Side-chain replacements in a minibinder against an insect glutathione transferase

A site lined with methionine, leucine and aromatic rings, but interrupted by loops and charged groups, posed a mixed chemical problem: how to cover nonpolar surface without leaving polar atoms buried and unpaired. The target was a glutathione transferase from Endopterygota, and the binder was a helical protein of 72 residues. All structures and outcomes were computed, and none was confirmed by experiment.

Target sequence: MDFYYMPGSAPCRAVQMTAAAVGAELNLKFLNLMAGEHMKPDFLAINPQHTIPTLVDNGFGLWESRAICTYLIEKYGKESLFPKDPKTRAIINQRLYFDMGTLYQKFADYYYPQLFAKAPADPEKFKAMETAMGFFNTFLEGNKYAAGNDLTVADICLVATISTYDAAGFDLSKFPNVAKWFELCKKTVPGYAINQAGVDEFKKFFN

Starting binder: SEESIMDAFLRGVRRMRDLSAKILRKKAAGEPLDPADAREIVELHMALAAYFDGRIDPDLRKVLKDDFGIDL

In silico complex, binder last:
Amino acid sequence: MDFYYMPGSAPCRAVQMTAAAVGAELNLKFLNLMAGEHMKPDFLAINPQHTIPTLVDNGFGLWESRAICTYLIEKYGKESLFPKDPKTRAIINQRLYFDMGTLYQKFADYYYPQLFAKAPADPEKFKAMETAMGFFNTFLEGNKYAAGNDLTVADICLVATISTYDAAGFDLSKFPNVAKWFELCKKTVPGYAINQAGVDEFKKFFN
Amino acid sequence: SEESIMDAFLRGVRRMRDLSAKILRKKAAGEPLDPADAREIVELHMALAAYFDGRIDPDLRKVLKDDFGIDL
Repeated sequence: MDFYYMPGSAPCRAVQMTAAAVGAELNLKFLNLMAGEHMKPDFLAINPQHTIPTLVDNGFGLWESRAICTYLIEKYGKESLFPKDPKTRAIINQRLYFDMGTLYQKFADYYYPQLFAKAPADPEKFKAMETAMGFFNTFLEGNKYAAGNDLTVADICLVATISTYDAAGFDLSKFPNVAKWFELCKKTVPGYAINQAGVDEFKKFFN
Repeated sequence: SEESIMDAFLRGVRRMRDLSAKILRKKAAGEPLDPADAREIVELHMALAAYFDGRIDPDLRKVLKDDFGIDL
């Protein structure tokens, strides 16, 4: 499977961790965004949104990291990561949408203007990040993992997001359930070393 | 090489930051804005948006729209 990616990208790291967890082999294709490779006709024919990550599995093009993750789990039959029980699966999906639409969104809203355009730090956007992290802290109360007591794809995608918050200097100590869960994930999520290497690349944006 | 690609990307991010600050500083000072700088912002935005989800400084977005008719 061809995997179009950039080192340091949290959604790309989530797919790589999922691939490690299911035993999928990815043919890594480092996409040269500065050369406009994502905007060329060949790539636009695969992904008209011209985003990373993008997977090509024997002519099947797929983007959206969380969709790629669930696709890989189902293709390789690692049911523990994405169980078929409707209530369990519903909570996992709820966490994936929370990760994308709330937790990662609030990170990007606060940090990306500062990194990308030298915009001043916005205190209201910082407060929105703390509120989002507070919700995640609540979801972990009484649970070992993000969607219950077993490791799932929700933890893989969320640990990519949380390790990105940590890399940016966000103080996780104010959210003790998140901090405890994060230390657990470093020890139990397959391919975490791949995630950490990408975190080290992401940190270069702050220099 | 992969290292060369990543280095070019990091330089692109730094250039976007520096050029954004230049345009906004000139706007605040009432100085003439350079259309070449606006074109370079568009090119950098198109390259970087795949990573940064198309986010841009709201003040820069306003200057591009109001002074150049560029809608990012």

Each mutant carried replacements in the binder and was compared with the template, the best design up to that point.

1. A50P replaced an alanine in helix 2 that lay against target Leu33. Predicted binding improved, and the mutant became the template. Pro50 kept that contact and also reached target His38, so its compact ring probably filled the space better, although its restraint on the backbone may also have helped.

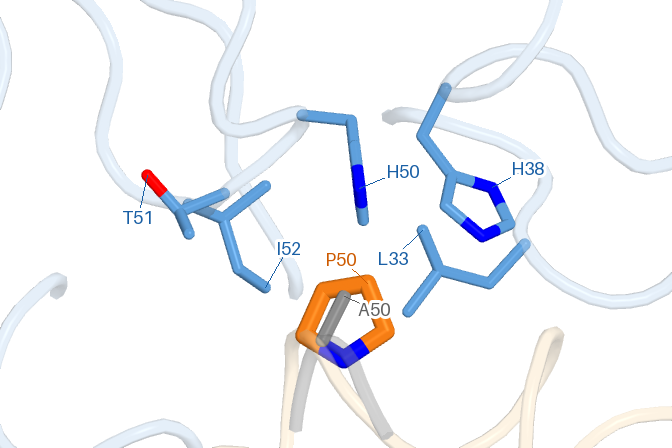
A50P beside target Leu33, His38 and Ile52, with the old side chain gray, the new one orange and target residues blue. Throughout, dashed lines are the polar contacts of just the one model drawn; some don't hold up in repeat predictions, and the text doesn't count them.

2. Y51A/D53T changed a helix 2 tyrosine that touched target Met6 and Phe205 and hydrogen-bonded to the target backbone from Pro7 to Ser9, plus a loop aspartate that grazed target Tyr104. Predicted binding was unchanged. Both new residues made only faint contact, so the tyrosine's bonds seemed dispensable, unless new packing by helix 1 compensated.

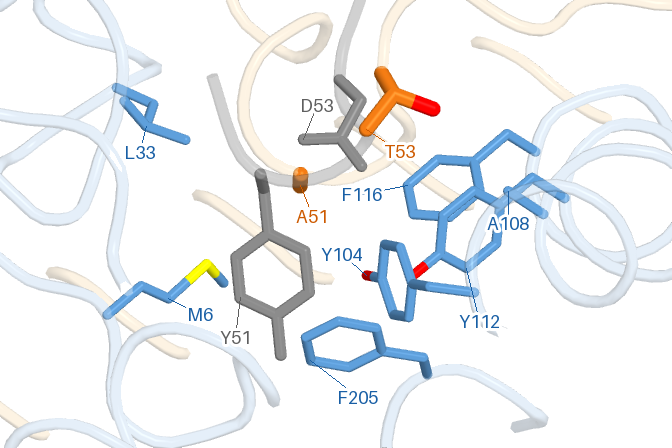
Y51A/D53T among target Met6, Leu33, Tyr104, Tyr112 and Phe205.

3. In E2D/D57Q, the original helix 1 glutamate rested on target Phe30 and the loop aspartate on target Ala117. The pair left predicted binding about the same. Both contacts survived, and Gln57 extended to target Ala119 without evident benefit.

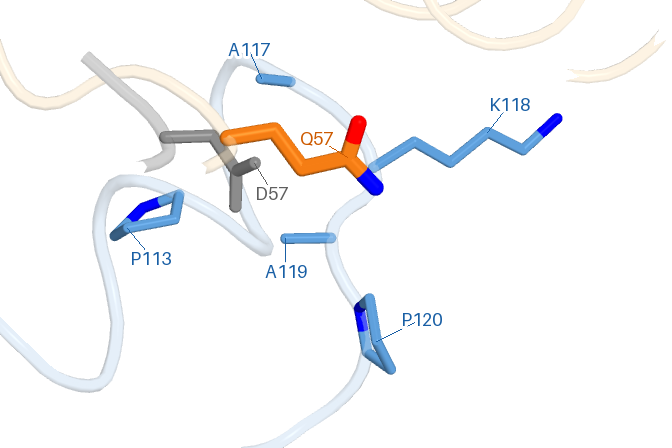
D57Q near target Ala117, Lys118 and Ala119.

4. M16L/P58L altered a helix 1 methionine touching target Phe116 and a helix 3 proline with no lasting target contact. Predicted binding held steady. Both leucines met target Phe116, but binder Pro50 lost target His38, so gains and losses may have cancelled.

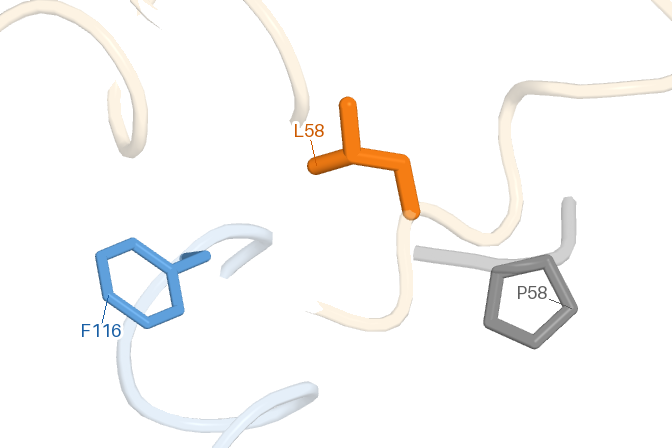
P58L beside target Phe116, with the old binder superimposed on the new pose.

5. E2M removed the charge from the residue lying against target Phe30. There was no appreciable change in predicted binding. Methionine touched the same ring, as glutamate and aspartate had, suggesting that charge mattered little here.

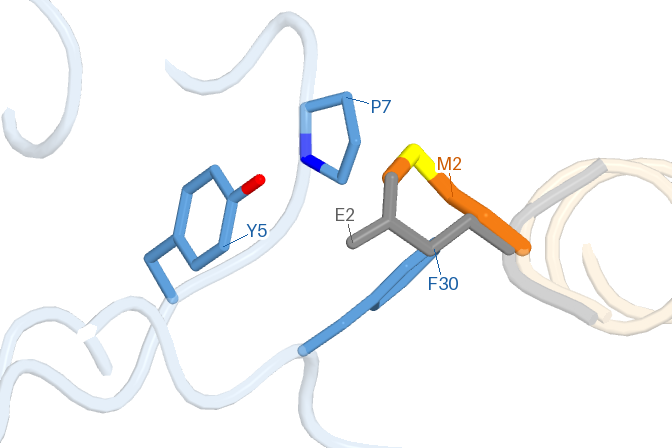
E2M with target Tyr5, Pro7 and Phe30.

6. S20V replaced a helix 1 serine that contacted target Ala117 and hydrogen-bonded to the backbone of target Phe116. Predicted binding stayed level. Valine preserved the packing without the hydrogen bond, which apparently contributed little.

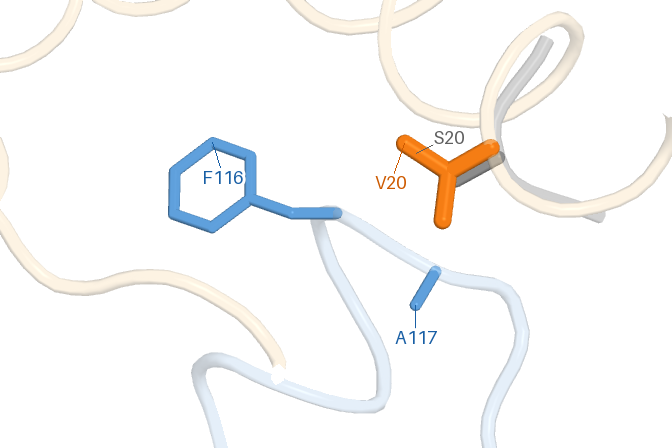
S20V next to target Phe116 and Ala117.

7. F52I exchanged a helix 2 ring that touched target Tyr112, Phe116 and Phe205 for a branched side chain. Predicted binding was unchanged. Of those partners, the isoleucine retained only Phe116, and the contacts did not explain why the loss was tolerated.

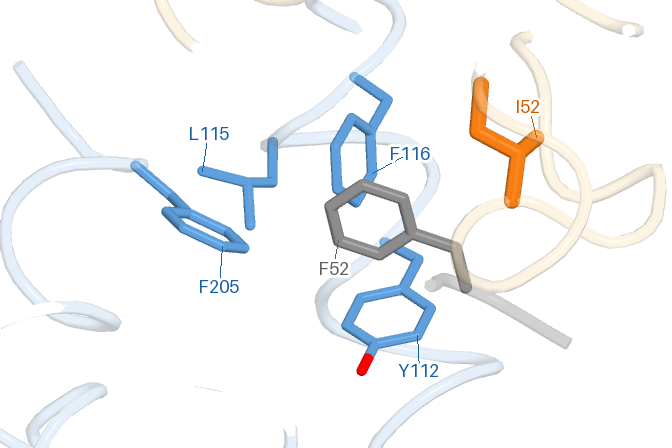
F52I among target Tyr112, Leu115, Phe116 and Phe205.

8. A21K lengthened a helix 1 residue resting against target Lys118. The mutant matched the template in predicted binding. Lys21 touched target Ala117 and Lys118, and its flexibility may have kept the positive charges apart.

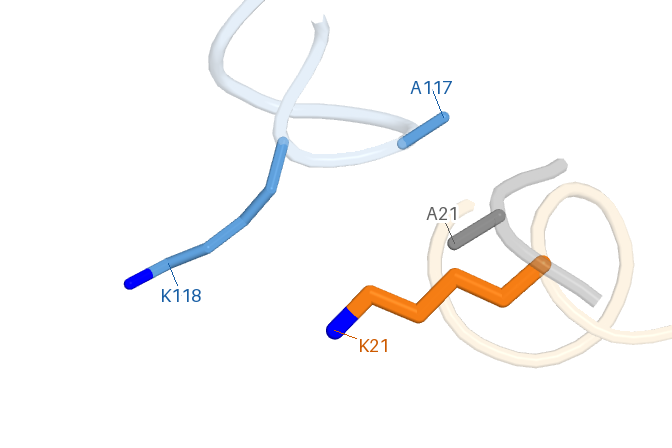
A21K beside target Ala117 and Lys118.

9. R55Y replaced a loop arginine that formed a salt bridge with target Asp109, hydrogen-bonded to target Gln105 and lay against target Ala108 and Tyr112. This improved predicted binding, and Tyr55 joined Pro50 in the template. The new ring met target Tyr112, Pro113 and Phe116. Covering this nonpolar patch was probably worth more than polar bonds that had to compete with water.

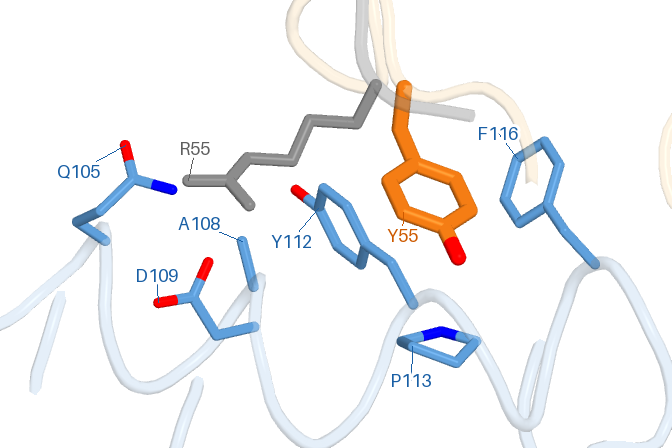
R55Y with target Gln105, Asp109, Tyr112, Pro113 and Phe116.

10. R14K changed a helix 1 arginine that only brushed target Lys204. Predicted binding remained as before. The lysine made no persistent contact, as suited a position on the margin of the interface.

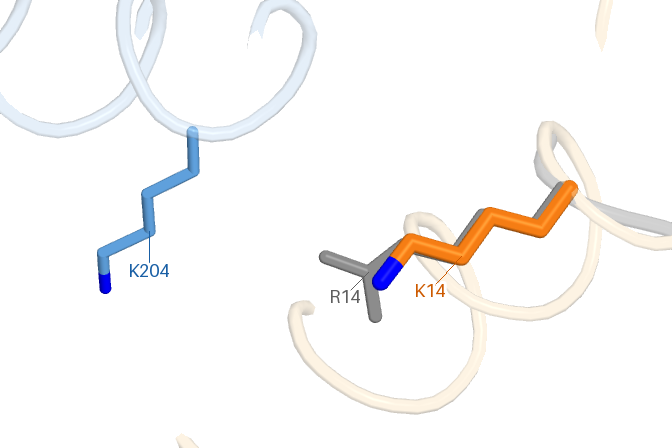
R14K near target Lys204.

11. F9R put a charged side chain in place of a helix 1 ring nestled among target Met6, Leu33, Met34 and Phe205. Predicted binding was greatly reduced. Arg9 gained a hydrogen bond to the backbone of target Pro7 but lost target Leu33 and Met34. That bond probably could not repay the lost packing and the cost of a charge in nonpolar surroundings.

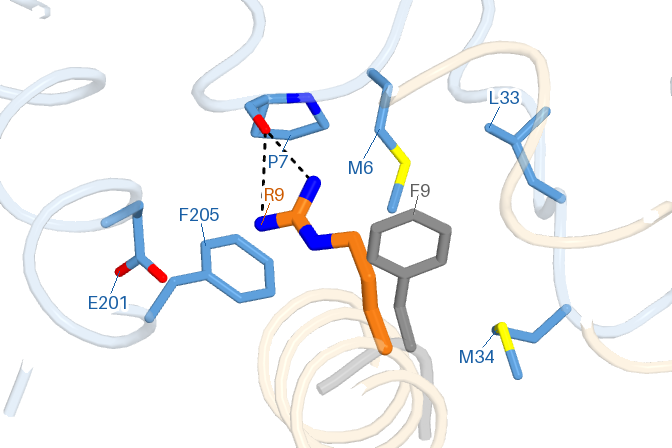
F9R among target Met6, Pro7, Leu33, Met34 and Phe205.

12. A8E/Y51F altered a helix 1 alanine that grazed target Met34 and the tyrosine bonded to the target backbone from Pro7 to Ser9. No clear change in predicted binding followed. Glu8 settled against target Met34, while Phe51 kept the tyrosine's packing without its hydrogen bonds, again suggesting that the hydroxyl was optional.

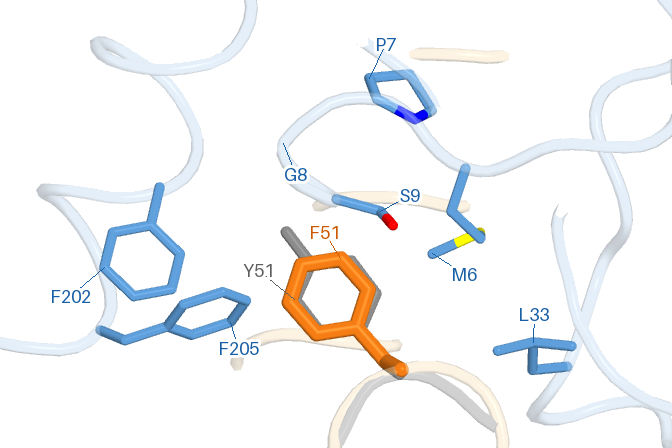
Y51F beside target Met6, Pro7, Gly8, Ser9 and Phe205.

13. M6L/F52I replaced a helix 1 methionine touching target Pro7 and Phe30, along with the ring touching target Tyr112, Phe116 and Phe205. Together they reduced predicted binding. Leu6 traded target Pro7 for Glu201, and the isoleucine again held only target Phe116. F52I alone had been neutral, but before Tyr55 entered the template, so the cause could have been either replacement or their combination.

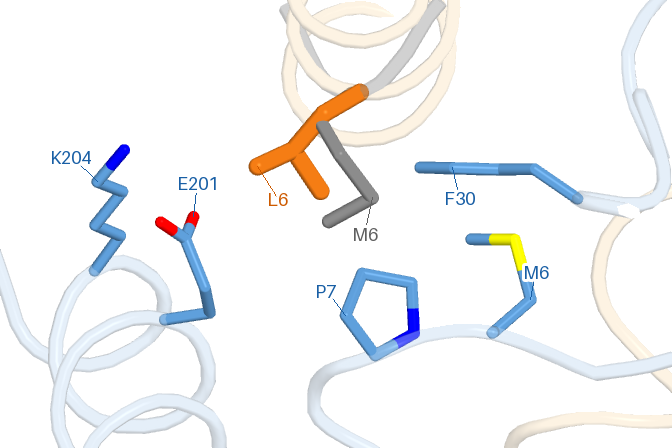
M6L near target Pro7, Phe30 and Glu201.

14. Y51M/D57P changed the tyrosine bonded to the target's Pro7 to Ser9 loop and the aspartate beside target Ala117. Predicted binding improved, and both replacements entered the template. Met51 lay against target Met6, Gly8, Ser9 and Phe205, Pro57 added target Phe116, and binder Arg17 gained hydrogen bonds to the target backbone. A more adaptable side chain or a stiffer loop might have helped, but neither replacement was tested alone.

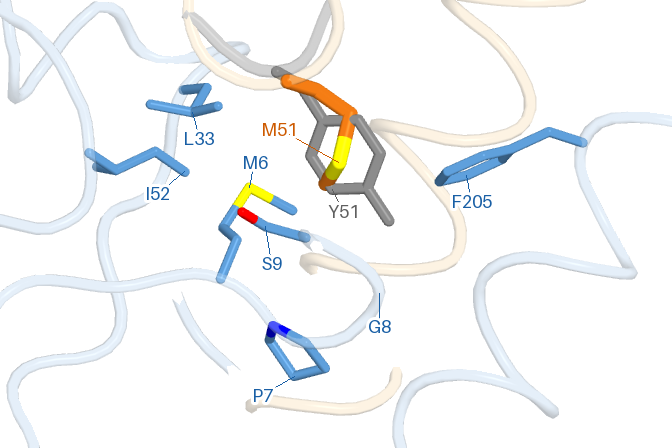
Y51M with target Met6, Gly8, Ser9 and Phe205.

15. A47L enlarged a helix 2 alanine in contact with target Met34. Predicted binding was essentially unaffected. Leucine found no further partner, so its extra bulk apparently added little.

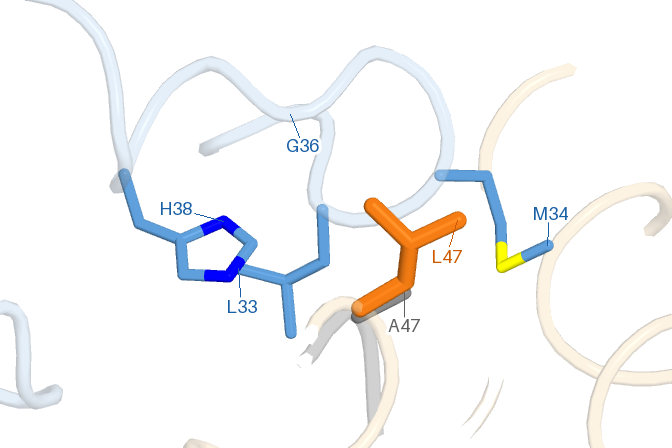
A47L beside target Leu33, Met34 and His38.

16. P50I replaced the proline that now touched target Leu33, His38 and Ile52. A large reduction in predicted binding resulted. The isoleucine gained target His50 and Thr51 but lost target Leu33, which both alanine and proline had touched. Its branched bulk may have fitted poorly despite the added neighbors.

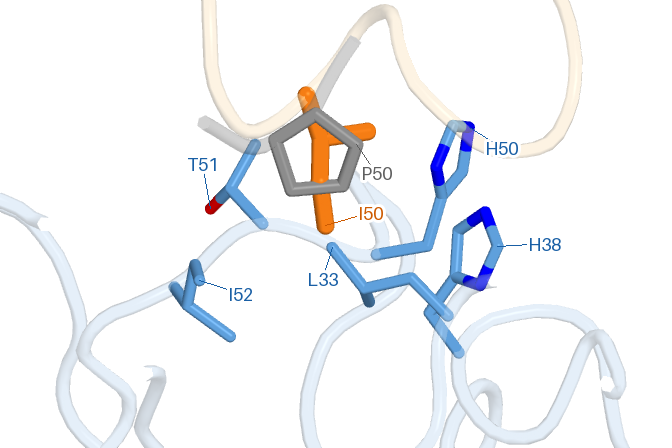
P50I among target Leu33, His38, His50, Thr51 and Ile52.

17. F9N substituted a small amide for the ring lying among target Met6, Leu33, Met34 and Phe205. Predicted binding was sharply reduced. Asn9 scarcely reached those residues, and binder Arg17 lost hydrogen bonds to the target backbone. Taken with F9R, this suggested a need for both size and nonpolar character.

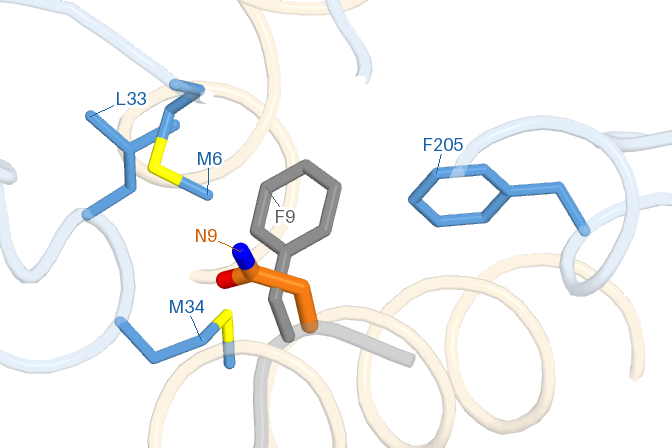
F9N with target Met6, Leu33, Met34 and Phe205.

The best design overall was mutant 14, which carried A50P/Y51M/R55Y/D57P. Its predicted binding was greatly improved over the start, and its interface was modelled with confidence.

Final binder: SEESIMDAFLRGVRRMRDLSAKILRKKAAGEPLDPADAREIVELHMALAPMFDGYIPPDLRKVLKDDFGIDL

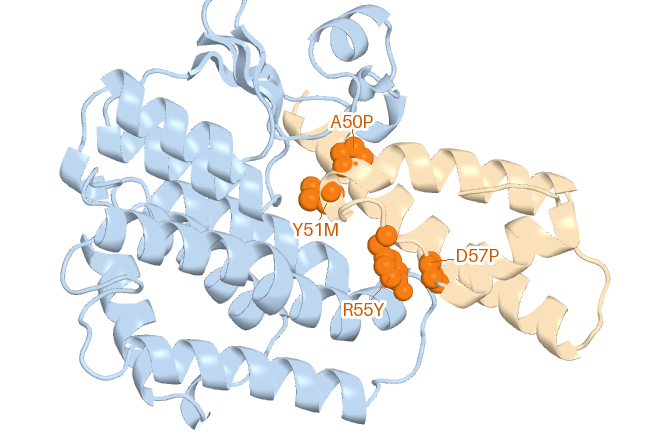
The final complex, with the target pale blue, the binder pale orange and side chains that differ from the start as orange spheres.

The predictions favored nonpolar side chains matched to the available space. On the binder, this meant a large hydrophobic ring at position 9, a compact proline at 50 against target Leu33 and His38, and an aromatic residue at 55 over target Tyr112, Pro113 and Phe116. Methionine at 51 and proline at 57 were favored as a pair. Binder Arg17 and Asp18 supplied hydrogen bonds and a salt bridge in the model, although neither was varied.

Binder positions 2, 14, 20, 21 and 47 tolerated the replacements tried but offered no predicted gain. The predictions disfavored a charged or small polar residue at 9, isoleucine at 50, and leucine at 6 combined with isoleucine at 52. In general, they rewarded a close fit to the target's nonpolar patches more than the retention of every hydrogen bond.